The target is an antiterminator Q family protein from Bacillus.

Target sequence: METRRYTGDEAASDLIIDLKEAIRLAKLTDKQRDVLQLHYVFGYKQREIGAQLGIERSVVSRHLLAAEKKITKVYAHWSKLDRIGGYSI

Starting minibinder sequence: PSQEQRDILLVLVEMNRALNEAFRIEDPKEIAEVIRRRLERLARRHPDSPTIKREVAEIVEEVDELENSREALILFILRYRIRVVFSQ

Co-folded model of the target and the binder:
């Protein structure tokens, strides 16, 4: 089985570009960006992130959730703009 | 990449596609049905994959718990899009 990259290169590139733009427009705080990166890019669990940053796991959870909600709002905004086009995406 | 990694990627792709549909759906139970249908179909296409079977079961279980909240479902699915991007 080939990797997904071969059959969806342009679609995958669009997803990467869109997420990077959504993160930029989300205006994450430095802490939110750090927690998001440690969790998703480096694969650390929330407890490990807390130990690394010297904060409680519950604070890590709040930063991560806040970051995710901010990103979701950008995608929700883009979805509302697309409805004027009158077609399924 | 291992077979497990390839199979996990298939699940991530289906979840990412489900997100596009989810933004156009107001009823969270309808969003939940979109996810279930996509993942159950994926599992049927890969009957010999314990990885896909496990991942689908875990996702469906969580979706069942979240199916009354559109915001919670959208957030849950978004995490998979983030994982797809960073699996590159």
């Amino acid at each position: 089985m080939e990797t997904r990259r071969y059959t969806g290169d342009e679609a995958a590139s669009d997803l990467i570009i869109d997420l990077k733009e959504a993160i930029r427009l989300a205006k994450l705080t430095d802490k939110q960006r750090d927690v998001l990166q440690l969790h998703y890019v480096f694969g650390y669990k929330q407890r490990e992130i807390g130990a690394q940053l010297g904060i409680e796991r519950s604070v890590v959870s709040r930063h991560l959730l806040a970051a995710e909600k901010k990103i979701t709002k950008v995608y929700a905004h883009w979805s509302k703009l697309d409805r004027i086009g009158g077609y399924s995406i | 990449p291992s077979q497990e990694q390839r199979d996990i990627l298939l699940v991530l792709v289906e979840m990412n596609r489900a997100l596009n549909e989810a933004f156009r759906i107001e009823d969270p139970k309808e969003i939940a049905e979109v996810i279930r249908r996509r993942l159950e179909r994926l599992a049927r296409r890969h009957p010999d994959s314990p990885t896909i079977k496990r991942e689908v079961a875990e996702i469906v279980e969580e979706v069942d718990e979240l199916e009354n909240s559109r915001e919670a479902l959208i957030l849950f699915i978004l995490r998979y899009r983030i994982r797809v991007v960073f699996s590159q």

None of these binders was made or assayed, so every structure and binding effect here is a prediction.

The first trial changed Gln88 to Glu, and the predicted binding call was a loss. The substitution added a negative charge at the binder's C-terminal tip. Neither this variant nor the starting design settled into a reliable position on the target, so no contact could explain the loss. The starting design remained the baseline.

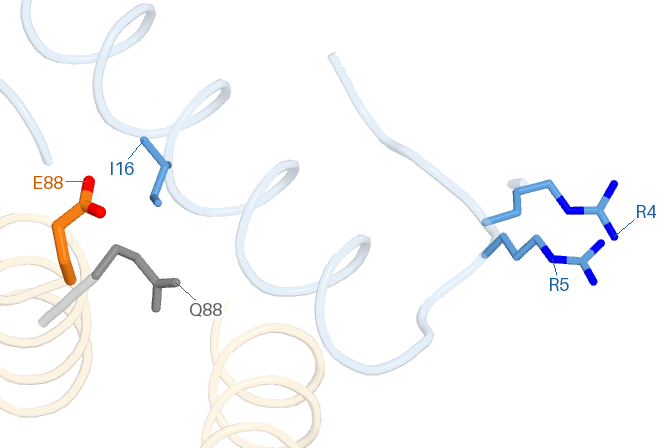
Gln88 to Glu near target Arg4, Arg5 and Ile16, with the old side chain in gray, the new one in orange and target residues in blue. Dashes in these pictures mark polar contacts in a single prediction; the text follows the consensus of the predictions, so the two can differ.

With Arg79 changed to Leu, affinity was predicted to fall. This traded a long, charged side chain in the binder's fourth helix for a shorter, hydrophobic one. The binding mode stayed uncertain, and the substitution was dropped.

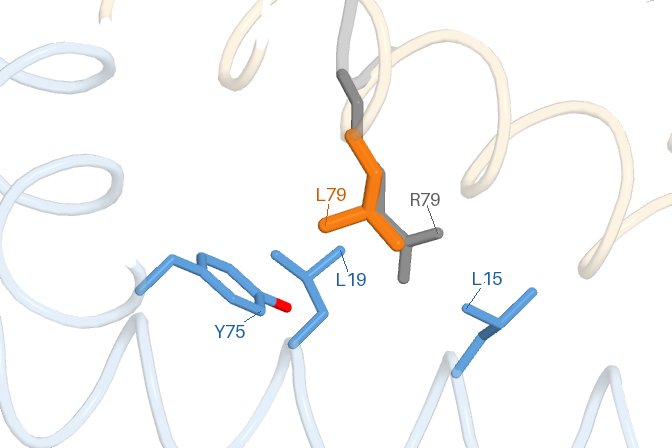
Arg79 to Leu, with the old binder overlaid on the new pose, beside target Leu15, Leu19 and Tyr75.

Think of the next trial, Arg79 to Lys, as a predicted downgrade. Lysine preserved the positive charge, so charge alone did not appear sufficient here, although there was still no dependable pose to inspect.

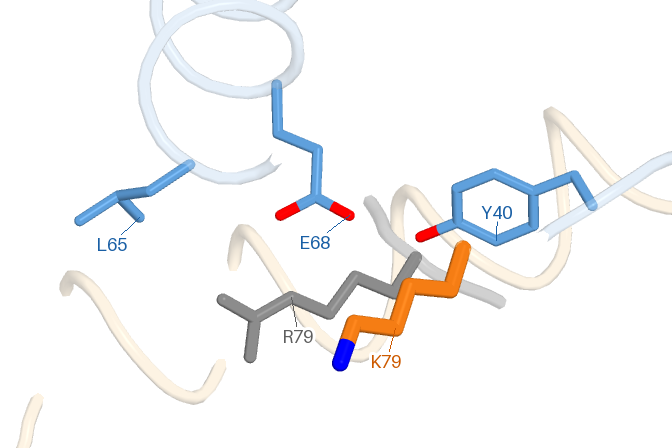
Arg79 to Lys, with target Tyr40, Leu65 and Glu68.

For Arg79 to Tyr, the computed call was a loss. Tyrosine offered a ring for packing and a hydroxyl for hydrogen bonding, but no trustworthy interface emerged.

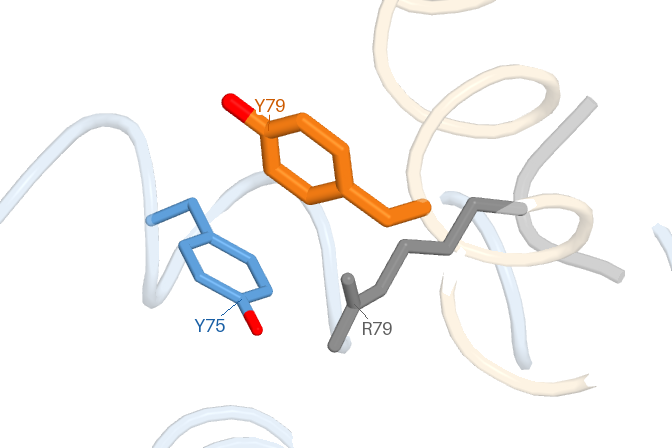
Arg79 to Tyr, with the old binder overlaid on the new pose, beside target Tyr75.

When the binder carried Arg79 to Trp, its expected affinity fell. The larger ring also left the placement unresolved, and the baseline kept its arginine.

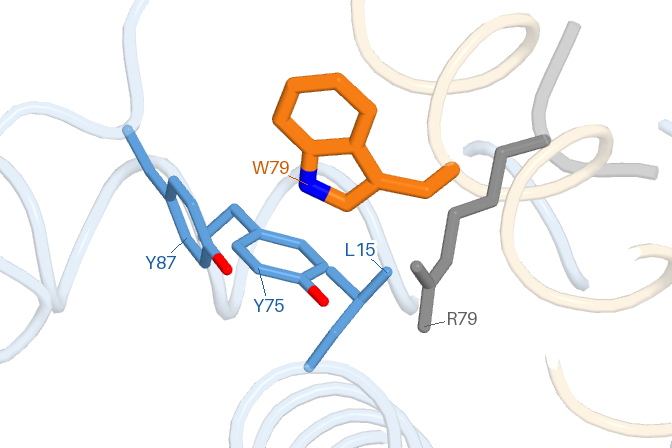
Arg79 to Trp, with the old binder overlaid on the new pose, beside target Leu15, Tyr75 and Tyr87.

Leu78 to Phe, one position earlier in the same helix, amounted to a predicted downgrade. The side chain stayed hydrophobic but became bulkier and aromatic. Without a reliable pose for either version, the cause was unclear, and Leu78 stayed.

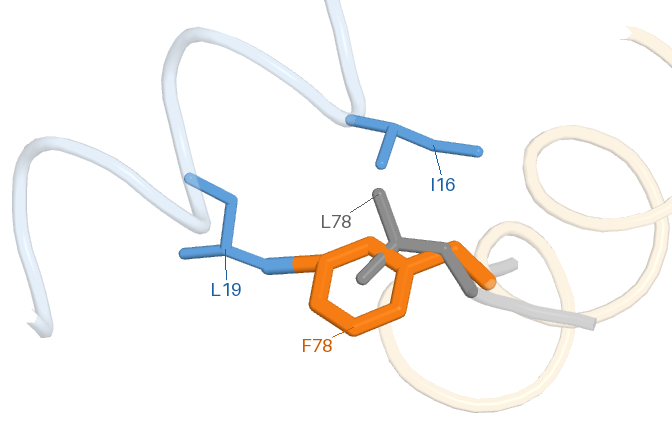
Leu78 to Phe, with the old binder overlaid on the new pose, beside target Ile16 and Leu19.

The predicted call for Asn16 to Gln, in the binder's first helix, was a large gain. The binder now took up a well-defined position, with Gln16 resting against the target's Leu15. Glutamine keeps asparagine's amide but is one methylene longer and generally suits helices better. The extra reach, a steadier helix or both may have helped. This variant became the baseline.

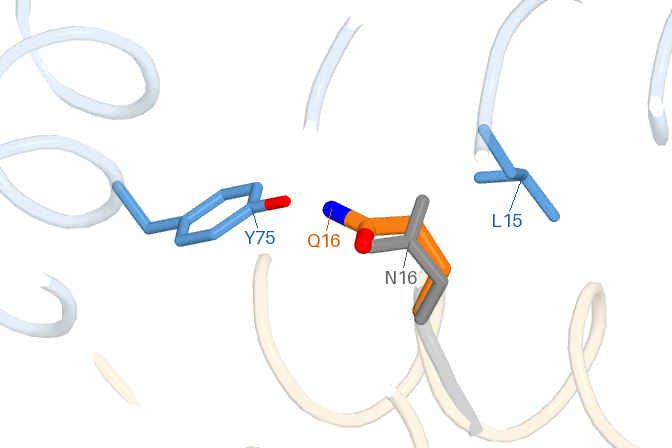
Asn16 to Gln, with the old binder overlaid on the new pose, beside target Leu15 and Tyr75.

With Leu12 changed to Ala, a turn earlier in that helix, modelled affinity rose. Leucine had packed against the target's Leu15, whereas alanine only grazed it. New contacts appeared elsewhere, however: binder Val13 met target Ala11, binder Arg83 met target Tyr40, and binder Val85 met target Leu15. Removing bulk probably let the surrounding surfaces fit together better, which shows why a substitution should be judged across the whole interface. Ala12 joined Gln16 in the baseline.

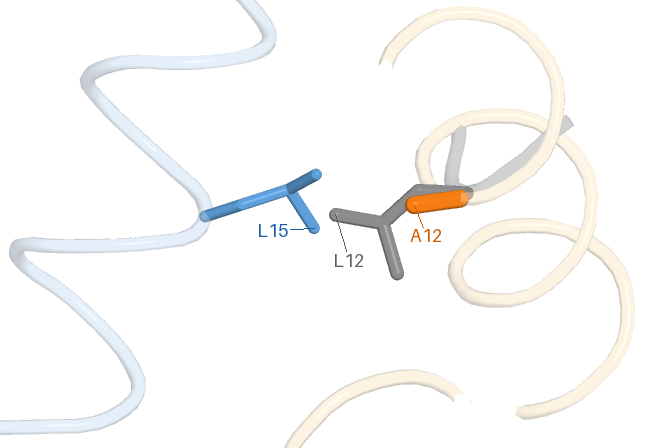
Leu12 to Ala, with target Leu15.

Think of Ile82 to Tyr as a large downgrade in predicted binding. From the fourth helix, isoleucine had nestled against the target's Leu19 and Tyr40. With tyrosine there, the complex no longer had a dependable pose. A longer, rigid side chain with a polar tip may have been hard to fit into this hydrophobic site. Ile82 was retained.

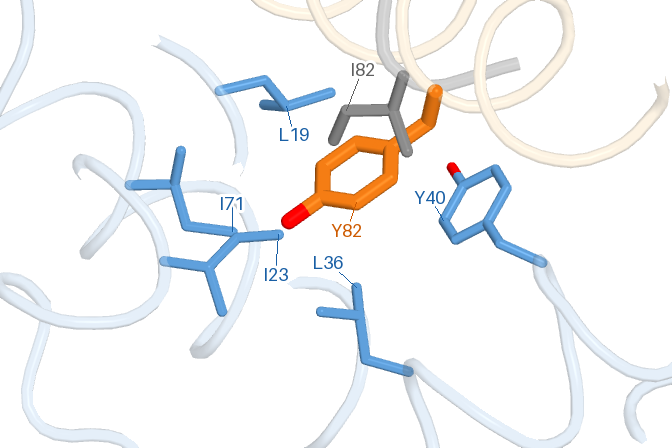
Ile82 to Tyr, with target Leu19, Ile23, Leu36, Tyr40 and Ile71.

For Val84 to Leu, also in the fourth helix, the computed call was a large loss. Neither residue made consistent contact with the target, so the interface did not explain the result. The larger side chain might have disturbed the binder's own packing, but that was only a guess. Val84 stayed.

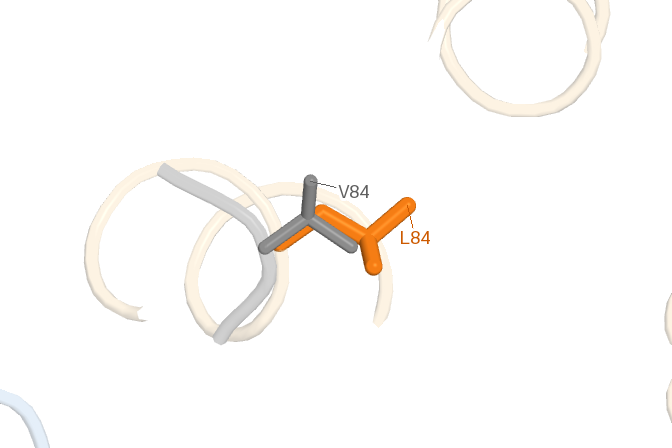
Val84 to Leu, with no target residue close enough to be drawn.

When the binder carried Val85 to Ile, its predicted affinity held about steady. Both branched side chains lay against the target's hydrophobic Leu15, Ile16 and Leu19, while elsewhere binder Leu78 lost its contact with target Ile71. The patch seemed to tolerate an extra carbon without rewarding it, and the baseline was unchanged.

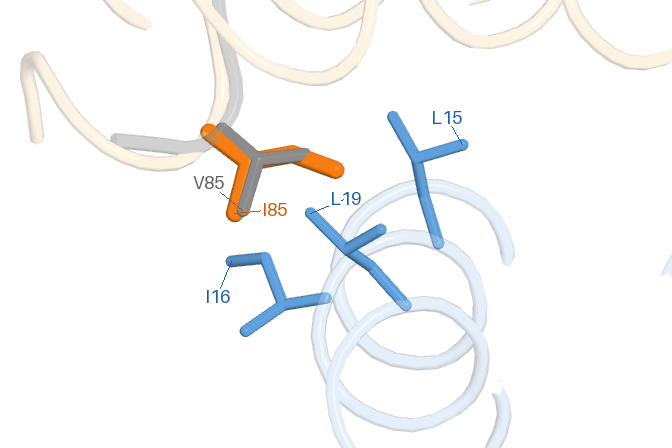
Val85 to Ile, with target Leu15, Ile16 and Leu19.

Arg6 to Gln, near the start of the first helix, read as a neutral substitution for modelled binding. Arginine had only brushed the target's Asp9, and glutamine made similarly faint contact with the target's Tyr6. Such marginal contacts suggested that little depended on the charge here. The substitution was not carried forward.

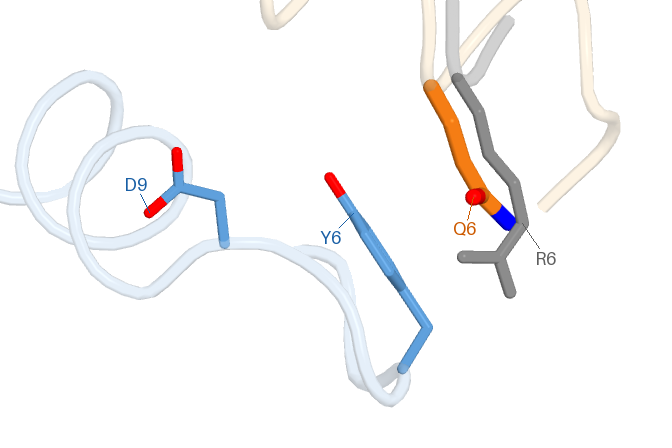
Arg6 to Gln, with target Tyr6 and Asp9.

The predicted call for Arg81 to Phe, in the fourth helix, was a gain. Arginine had leaned on the target's Leu15 and Tyr75 and formed a hydrogen bond with that tyrosine. Phenylalanine gave up the bond but kept both packing partners. An uncharged ring plausibly suited these largely nonpolar neighbors better, avoiding the cost of partly shielding a charge from water. Phe81 entered the baseline alongside Ala12 and Gln16.

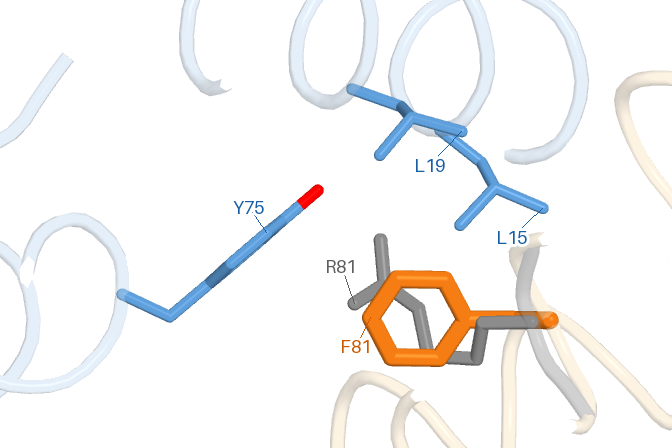
Arg81 to Phe, with target Leu15, Leu19 and Tyr75.

With Phe23 changed to Leu in the first helix, expected affinity stayed about level. The ring had spanned the target's Thr72, Tyr75, Ala76 and Ser79, while leucine reached only Tyr75 and Ala76. Meanwhile, binder Asn20 came to rest against target Ser79, and binder Arg24 formed a hydrogen bond with it. These additions may have offset the reduced coverage. The baseline kept Phe23.

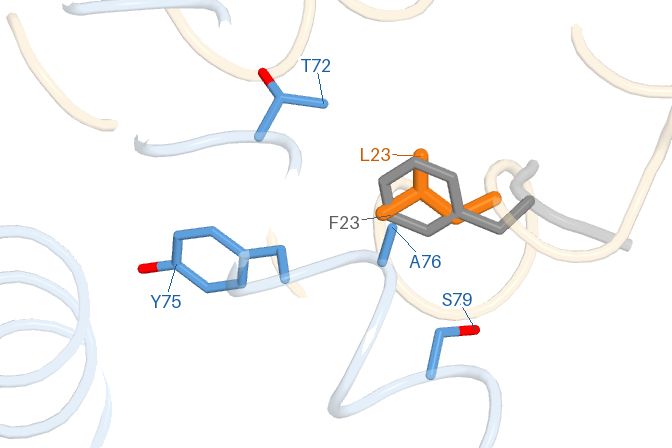
Phe23 to Leu, with target Thr72, Tyr75, Ala76 and Ser79.

Think of Arg83 to Val, in the binder's fourth helix, as neutral for predicted binding. Both side chains packed against the target's Tyr40, although binder Leu75 lost touch with target Glu68 in the variant. The tyrosine apparently needed only some hydrocarbon surface, which either valine or the stem of arginine could supply. Arg83 remained.

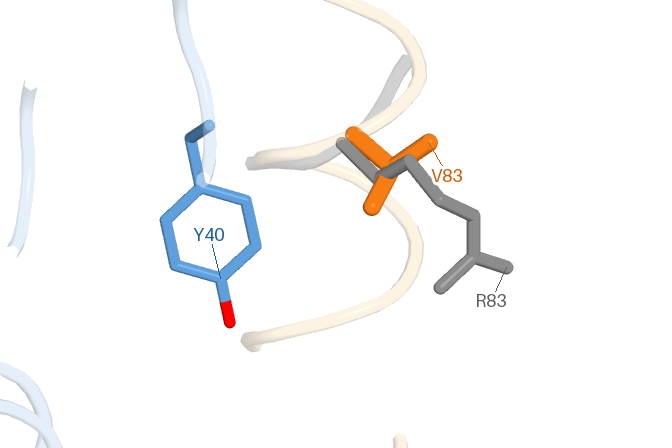
Arg83 to Val, with target Tyr40.

For Arg79 to Gly, the computed call was a loss. In this baseline, arginine lay against the target's Glu68 and formed a salt bridge with it. Glycine lost both interactions and merely skimmed target Tyr40, while binder Gln16 lost contact with target Tyr75. The missing salt bridge and glycine's tendency to loosen helices could both have contributed. Since lysine had also lost ground, albeit before the pose was defined, arginine's reach and shape may have mattered along with its charge. The substitution was discarded.

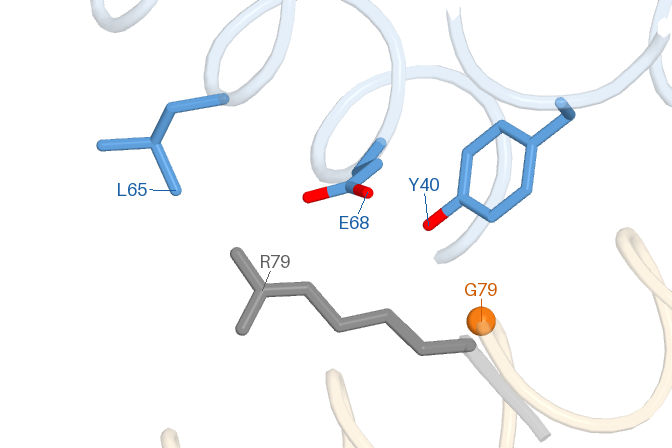
Arg79 to Gly, with target Tyr40, Leu65 and Glu68.

The best design overall combined Leu12 to Ala, Asn16 to Gln and Arg81 to Phe. It had a confidently modelled interface and was predicted to bind far better than the starting design.

Final minibinder sequence: PSQEQRDILLVAVEMQRALNEAFRIEDPKEIAEVIRRRLERLARRHPDSPTIKREVAEIVEEVDELENSREALILFILRYFIRVVFSQ

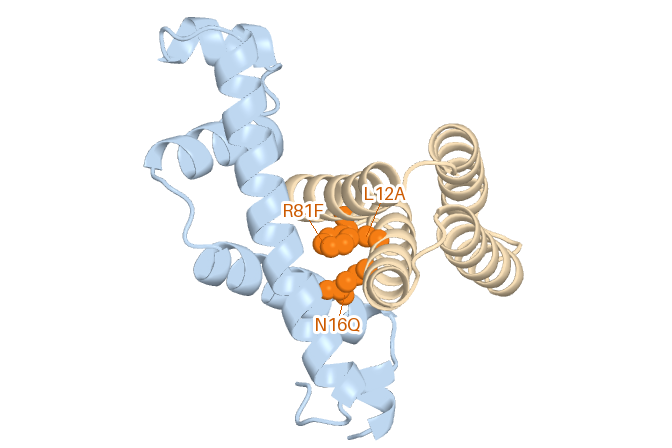
The whole final complex, with the target in pale blue, the binder in pale orange and the side chains that differ from the start as orange spheres.

For this target, the predictions favor a binder whose first and fourth helices cover a largely hydrophobic helical surface. Around target Leu15 and Tyr75, they favor glutamine at binder position 16, an aromatic ring at 81 and a small residue at 12. Branched aliphatic side chains suit position 82, against target Leu19 and Tyr40, and position 85, against target Leu15, Ile16 and Leu19. Either Phe or Leu serves at 23. Binder Leu78 also packed against target Ile71 and Tyr75, and the unvaried Phe86 covered target Leu19, Ile23, Tyr40 and Val41.

Among the charged positions, the predictions favor arginine at binder position 79, facing target Glu68. Binder Glu71 paired with target Lys69, though its contribution was never tested. Binder positions 6 and 83 each tolerated an uncharged residue, although Arg6 did form a salt bridge with target Asp9 in the final model.

The predictions argue most strongly against tyrosine at binder position 82 and leucine at 84, and also against glycine at 79 or a return to leucine at 12. Phe78, Glu88 and the other replacements of Arg79 were disfavored too, on weaker evidence because their poses were uncertain. Overall, the models favor side chains sized to their site, nonpolar where the target is nonpolar and charged where an opposite charge is within reach.